Researcher: The binder covers an acidic helical face and a neighbouring hydrophobic patch on a DUF4440 domain-containing protein from Methyloceanibacter.

The target is: MPALADERLADVEAIDNTVGQLDEAFATDDPDALKALMTEDHIAVLPFHRGPETVEQMIAGLSKTDIKQTDLSEPTVVFLGPNSAMRTLTAKFEGTYEDKPVDSTVFITSILVQDEGKWLESFYQVTTIAP

The starting minibinder, of 91 residues, is: SVSRFSKYTEADEEEDDRRAASSDDEGGGAGAARQRWFERFLRTLKLYKASKAKGMSEEDRAKLLDVVLENLIIVVKHNPARRREAEEALQ

Predicted structure:
């Protein structure tokens, strides 16, 4: 039987905390916090980027990125194993990238892995979806 | 809402702190983040306090307590003045 939500509730809350801290670390340009919450091989895929980016490339591009996120769903966490999870949600992105408008409905996918009791983000993808 | 792509600075944090101290209004992005963390702390604490009656294992209860304590640390980091309030909620 798959794990019940009650048996993994603590992991769901820890994953939500990791994502919340990552959001804040990017928003405040805190590279030490980012390194503490991401795997070394982290990759991000954003629709307004030319391709996949490392965390260093993401940080270098933050000065030209100003996008507000309005969540349209609660996050869903699916456990892929005892030490891996996928977190997804639907949201609205509104703002600018390189002074060009961004106004889209998106599906956000995070992959997280547990390393010595700590959940770290290993992958982050934003996919534009139809309105 | 707080977003990883909408930056705020130490000046924004200081202005939000002054505004919060002089009124009940939260602040911009920094103030909203502080309120979300406090609400997250209270919510996870409530889950922990109910967890034994709901049959959660002691191992999972220990993990949940770790989350509650992590939230407490973040709340105090963001707003040291709320430390007493958070500690009272733990009781």
């Amino acid at each position: 039987m798959p794990a019940l939500a009650d048996e993994r509730l603590a992991d769901v809350e820890a994953i939500d905390n990791t994502v919340g801290q990552l959001d804040e670390a990017f928003a405040t340009d805190d590279p030490d916090a980012l390194k503490a919450l991401m795997t070394e091989d982290h990759i991000a895929v954003l629709p307004f980027h030319r391709g996949p980016e490392t965390v260093e490339q993401m940080i270098a591009g933050l000065s030209k990125t100003d996008i507000k996120q309005t969540d349209l769903s609660e996050p869903t966490v699916v456990f892929l194993g005892p030490n891996s999870a996928m977190r997804t949600l639907t949201a609205k992105f509104e703002g600018t990238y390189e002074d060009k408008p961004v106004d889209s409905t998106v599906f956000i996918t995070s992959i997280l892995v547990q390393d010595e009791g700590k959940w770290l983000e290993s992958f982050y993808q934003v996919t534009t979806i139809a309105p | 809402s707080v977003s990883r792509f909408s930056k705020y600075t130490e000046a924004d944090e200081e202005e939000d702190d002054r505004r919060a101290a002089s009124s009940d209004d939260e602040g911009g992005g920094a103030g909203a983040a502080r309120q979300r963390w406090f609400e997250r702390f209270l919510r996870t604490l409530k889950l922990y306090k109910a967890s034994k009656a709901k049959g959660m294992s002691e191992e999972d209860r220990a993990k949940l307590l770790d989350v509650v304590l992590e939230n407490l640390i973040i709340v105090v980091k963001h707003n040291p003045a709320r430390r007493r309030e958070a500690e009272e909620a733990l009781q």

How do they meet?

Modeller: The binder's second and third helices lie along the target's helix, from Leu9 to Glu24, while its N-terminal loop reaches the patch around Phe26, Ile67 and Tyr124. All structures and effects here are computed, not measured. Each candidate is compared with the template, the best design so far.

Researcher: If the K7Q/Y8F variant were made, would it lose grip on the target?

Modeller: Yes, its predicted grip loosens sharply. In the template, the binder's Lys7 forms a salt bridge with the target's Asp29, and Tyr8 rests against Ala27 and Thr28. Glutamine removes a charge and phenylalanine a hydroxyl. The candidate has no reliable placement, and neither swap can be singled out.

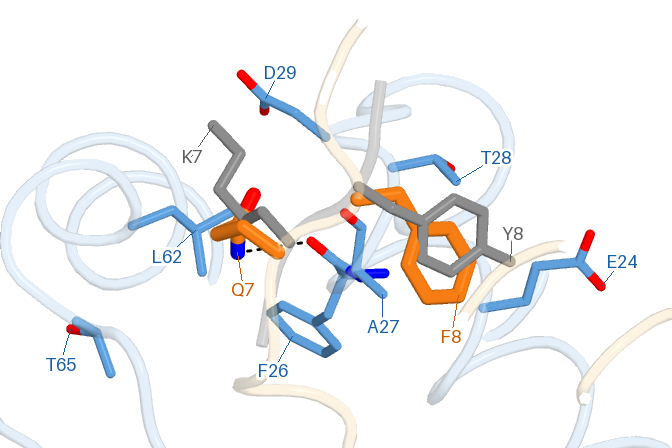
K7Q/Y8F near the target's Ala27, Thr28 and Asp29, with old side chains gray, new ones orange and target residues blue. Here and below, any dashes link polar atoms that lie close in one sampled model; some don't hold up in repeat predictions, and the text doesn't count them.

Researcher: How would you classify binding with S3L/F5Y: increased, decreased or unchanged?

Modeller: Decreased, in the prediction. The binder's Ser3 hydrogen-bonds to the backbone of the target's Ile67, and Phe5 nestles among Leu46, Met58, Ile67, Phe93 and Tyr124. The candidate sits differently, with neither new residue holding a lasting contact. An added hydroxyl may suit that greasy pocket poorly, but Ser3's hydroxyl disappears too.

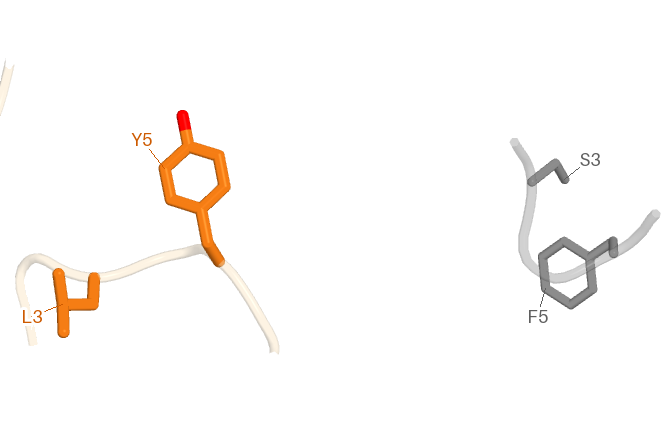
S3L/F5Y, with no target residue near enough to be drawn.

Researcher: What would you expect F5S/E26D to do to binding strength?

Modeller: Probably weaken it greatly. Serine is too small to replace the binder's Phe5 ring in the pocket, while its Glu26 has no regular partner on the target. That points tentatively to position 5, though no dependable complex emerges to confirm it.

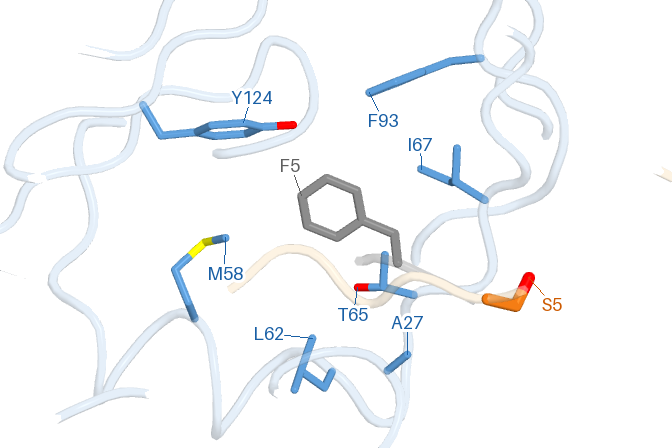
F5S beside the target's Met58, Ile67, Phe93 and Tyr124.

Researcher: Does W37N/L64I damage binding?

Modeller: It does; predicted binding suffers badly, and the placement becomes uncertain. The binder's Trp37 lies across the target's Asn17, Gly20 and Gln21 and hydrogen-bonds to Glu24. Glycine leaves room for a broad ring, which asparagine probably cannot fill. Isoleucine also changes the shape of binder residue 64, where leucine meets the target's Ala10.

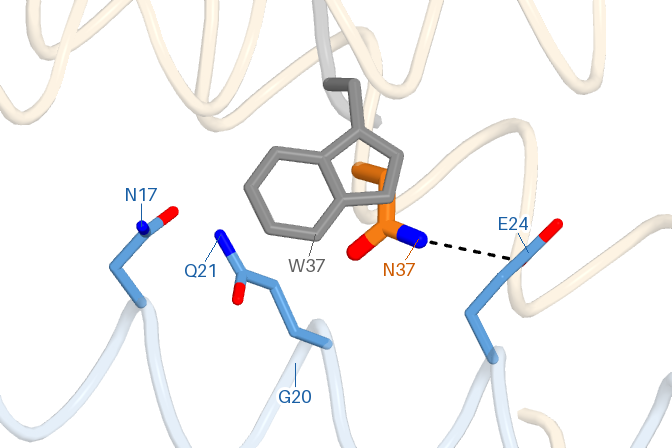
W37N beside the target's Asn17, Gly20, Gln21 and Glu24.

Researcher: Would W37R/R43V loosen the binder's grip?

Modeller: Yes, severely, according to the model, which finds no convincing arrangement. Arginine could in principle pair with the target's Glu24, but lacks tryptophan's wide surface. Valine also gives up the salt bridge from the binder's Arg43 to the target's Glu13. Either loss could matter.

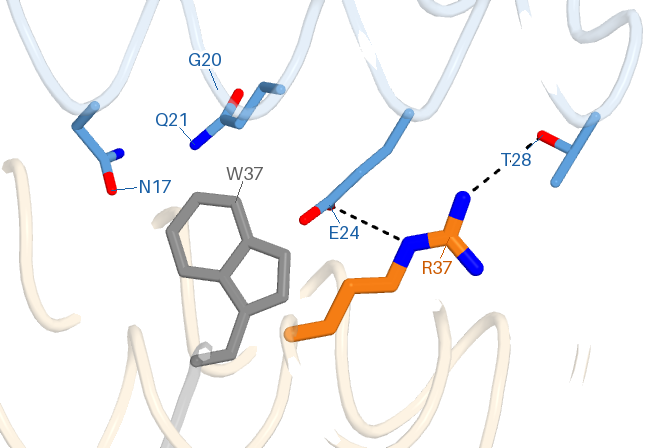
W37R beside the target's Asn17, Gly20, Gln21 and Glu24.

Researcher: Is binding increased, decreased or unchanged with K7M/Y8K?

Modeller: Greatly decreased, as computed. Methionine cannot keep the binder's Lys7 salt bridge to the target's Asp29, and lysine replaces the Tyr8 ring beside Ala27 and Thr28. Moving the positive charge along by one residue apparently doesn't compensate, and the binder's position is unresolved.

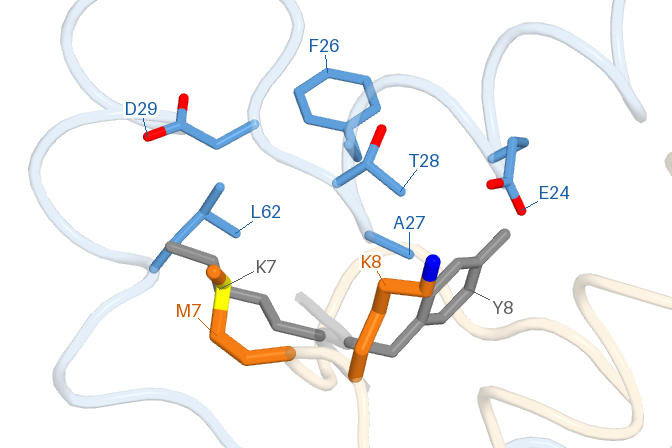
K7M/Y8K near the target's Ala27, Thr28, Asp29 and Leu62.

Researcher: What should N71Q/I74T do to the strength of binding?

Modeller: Probably weaken it. The binder's Asn71 hydrogen-bonds to the target's Asn17, which the longer glutamine only grazes. Thr74 trades isoleucine's packing against the target's Gln21 for a hydrogen bond, and the N-terminal contacts rearrange. The new bond seemingly fails to repay the lost fit, so the starting design remains the template.

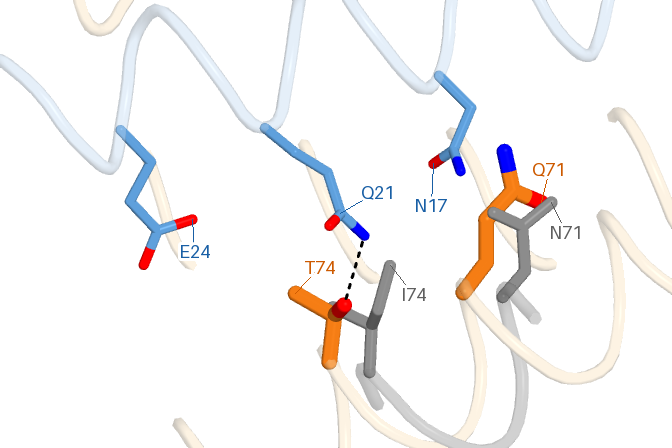
N71Q/I74T beside the target's Asn17, Gln21 and Glu24.

Researcher: Assess whether K63L/V67M harms binding.

Modeller: It does; modelled binding suffers heavily, with no trustworthy placement. Leucine removes the salt bridge from the binder's Lys63 to the target's Asp11. Its Val67 fits against the target's Glu13 and Ala14, where a longer methionine may crowd the helices.

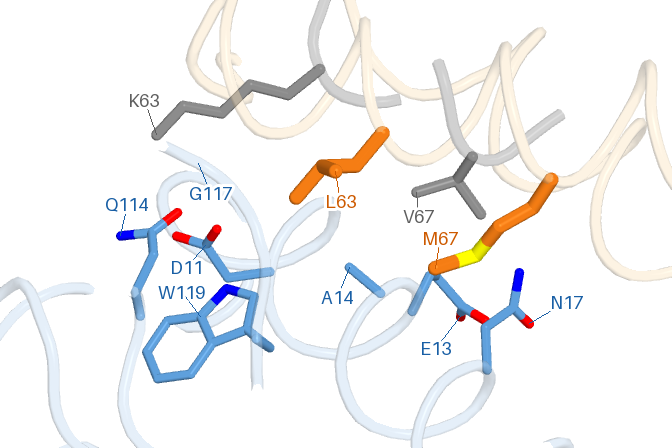
K63L/V67M near the target's Asp11, Glu13 and Ala14.

Researcher: With E70L/N71R, would the binder lose grip?

Modeller: Yes, its predicted grip is far looser. The binder's Glu70 hydrogen-bonds to the target's Asn17 and Gln21 and pairs with Lys118, while Asn71 also bonds to Asn17. Leucine's side chain cannot make those bonds, and arginine is much longer than asparagine. The complex is too uncertain to show which matters.

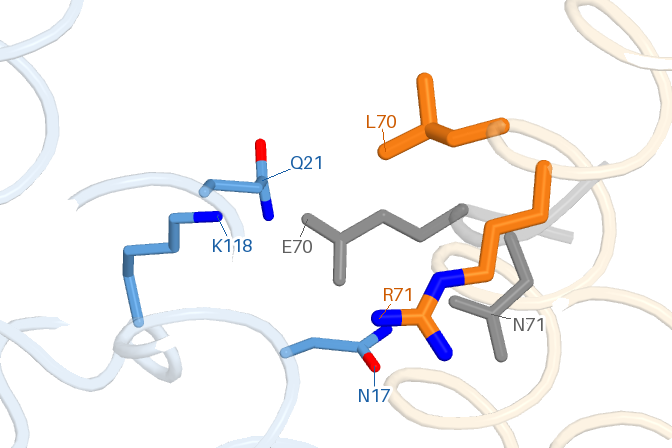
E70L/N71R near the target's Asn17, Gln21 and Lys118.

Researcher: Classify the effect of K54R/D60A on binding.

Modeller: Increased, by the prediction. The binder's Lys54 has no stable partner, whereas Arg54 forms a salt bridge with the target's Asp6. The binder's Asp60 only brushes the target's Glu7 and Ala10; Ala60 packs against Glu7, and nearby Ser57 gains hydrogen bonds to it. Removing a negative charge and adding a reaching positive group plausibly both suit this acidic end. Some contacts from the binder's Ser6 and Lys7 lapse, but this becomes the template.

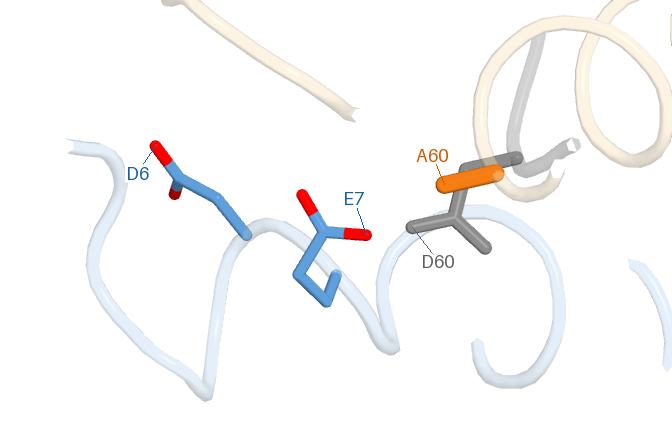
D60A beside the target's Asp6 and Glu7.

Researcher: What do you expect from F5L/K63V?

Modeller: Probably much weaker binding, with no settled placement. Leucine stays hydrophobic but may fill the pocket less well than the binder's Phe5. Its Lys63 now only skims the target's Ala10 and Asp11, yet valine there removes a favourable charge and is a poorer helix former.

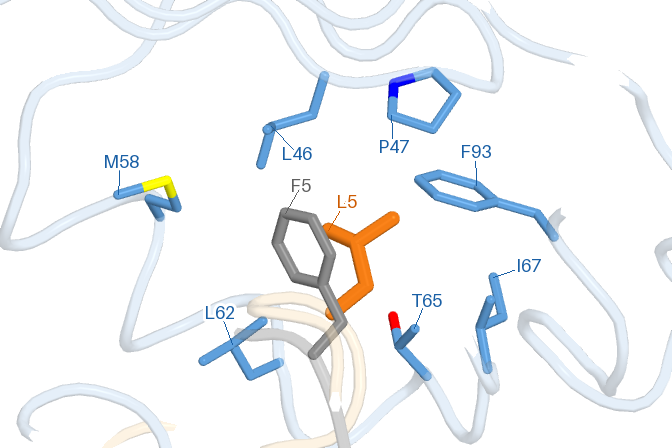
F5L among the target's Leu46, Met58, Ile67 and Phe93.

Researcher: Is R43E/A60V damaging to binding?

Modeller: It is; computed binding suffers greatly. The binder's Arg43 now bridges to the target's Glu13 and Asp16, so glutamate would turn attraction into repulsion. Valine adds bulk where its Ala60 meets the target's Glu7. Both explanations are inferences, since the candidate has no reliable docking position.

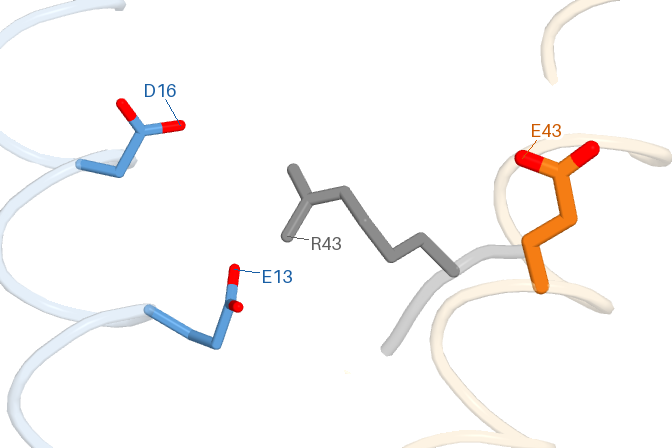
R43E beside the target's Glu13 and Asp16.

Researcher: If S57Y/A60R were made, would its hold slacken?

Modeller: Yes, drastically, in a prediction that leaves the placement unclear. The binder's Ser57 and Ala60 both sit against the target's Glu7, the serine through hydrogen bonds. Arginine offers a complementary charge, but both replacements are much larger, and space may matter more here.

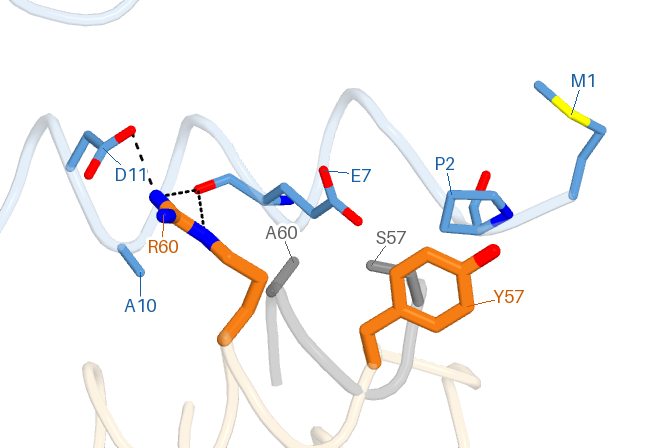
S57Y/A60R near the target's Glu7, Ala10 and Asp11.

Researcher: Does T44K/N71H leave binding increased, decreased or unchanged?

Modeller: Markedly decreased in the model, without a credible complex. The binder's Thr44 packs against the target's Glu13, and Asn71 bonds to Asn17. Lysine may be too long despite its charge. Histidine is another larger replacement for Asn71 to accompany a setback, suggesting a close fit, though none is tested alone.

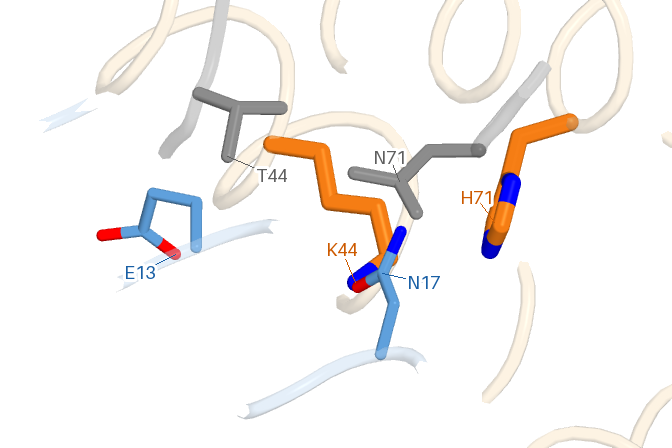
T44K/N71H beside the target's Glu13 and Asn17.

Researcher: What would K7Q/R84E do to binding strength?

Modeller: Probably strengthen it. In this template the binder's Lys7 makes only glancing contacts, whereas Gln7 hydrogen-bonds to the backbone of the target's Phe26 and packs against Ala27. The binder's Ser1, Val2 and Phe5 gain contacts too. Its residue 84 has no lasting contact before or after, so contacts don't explain any contribution there. K7Q's earlier setback may therefore reflect Y8F or the different template. Both swaps carry forward.

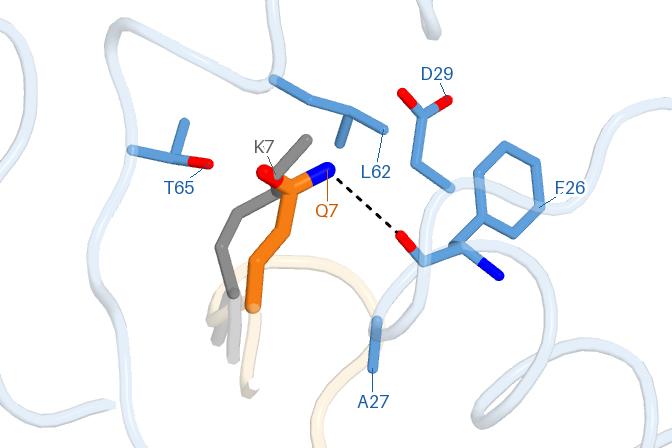
K7Q near the target's Phe26, Ala27 and Asp29.

Researcher: Assess whether F5R/E70L damages binding.

Modeller: It doesn't; predicted binding improves, and this becomes the template. The binder's Phe5 fills the hydrophobic pocket, but Arg5 only grazes the target's Asp23 and Gln69. Leu70 loses glutamate's hydrogen bond to the target's Asn17. The binder shifts, its Leu64 gaining contact with the target's Glu13 while its first residues lose contacts.

The contacts don't readily explain the gain. A more positive net charge might suit this acidic target. Phe5 is evidently replaceable in this setting, so the earlier setbacks cannot be put down simply to losing its ring.

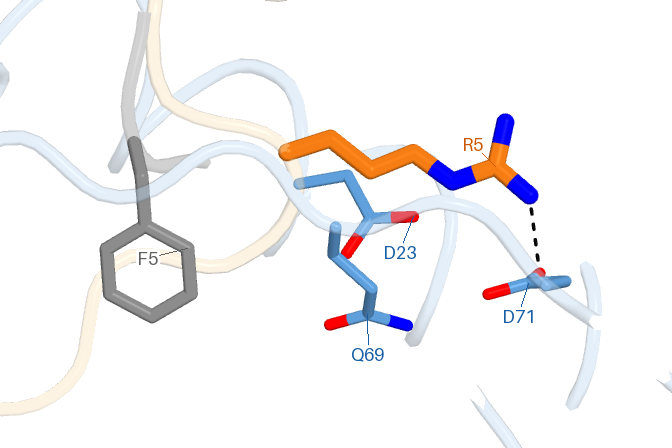
F5R near the target's Asp23, Gln69 and Asp71.

Researcher: Would the S1Y/S6Y variant lose grip?

Modeller: No, its predicted grip stays about the same. The binder's Ser1 hardly reaches the target, while Tyr1 packs among Leu22, Phe26, Met58 and Tyr124 and hydrogen-bonds to Glu121. Tyr6, however, gives up serine's bond to the backbone of the target's Ile67 and merely brushes Ala27. The binder shifts again, and gain and loss may cancel. The template stays.

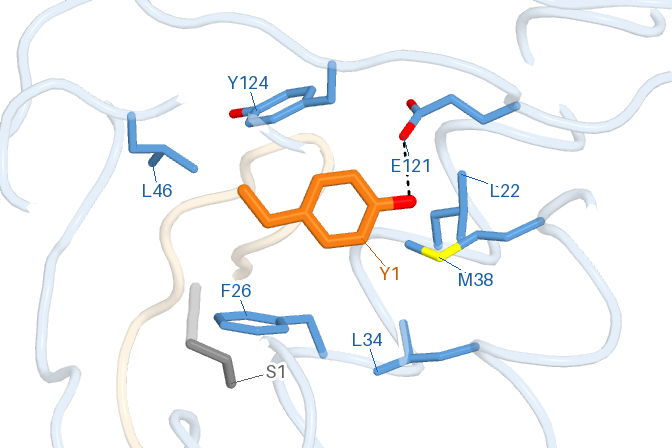
S1Y among the target's Leu22, Phe26, Glu121 and Tyr124.

Researcher: Which design comes out best overall?

Modeller: The one carrying F5R/K7Q/K54R/D60A/E70L/R84E, with a confidently modelled interface and far better predicted binding than the start.

Its sequence is: SVSRRSQYTEADEEEDDRRAASSDDEGGGAGAARQRWFERFLRTLKLYKASKARGMSEEARAKLLDVVLLNLIIVVKHNPARREEAEEALQ

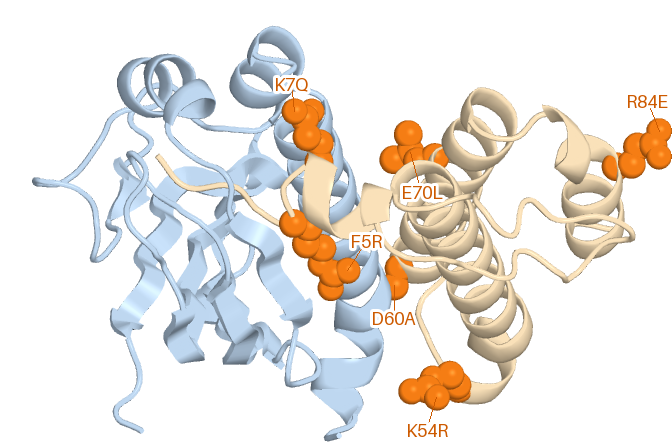
The final complex, with the target pale blue, the binder pale orange and side chains that differ from the start as orange spheres.

Researcher: What does this target want from a binder?

Modeller: The predictions favor positive side chains along its acidic helix: the binder's Arg54 at Asp6, Lys63 at Asp11, Arg40 at Asp16, and Arg43 at Glu13 and Asp16. Where the helices meet closely, they favor compact residues, with the binder's Ser57 and Ala60 at Glu7, Thr44 at Glu13, Val67 at Glu13 and Ala14, and Asn71 bonding to Asn17. Larger binder residues supply packing: Leu47 and Leu64 around Glu13, Trp37 over Gly20, Ile74 on Gln21 and His78 at Glu24.

The binder's N-terminal loop appears more adaptable. It ends up held by Arg4, which packs on the target's Phe26 and Tyr124 and pairs with Glu121, and by Ser6, which bonds to the backbone of Ile67.

The predictions disfavor acidic residues facing the acidic helix, extra bulk at the close contacts, and replacing Trp37. Since every swap comes paired with another, these preferences for individual positions remain inferences.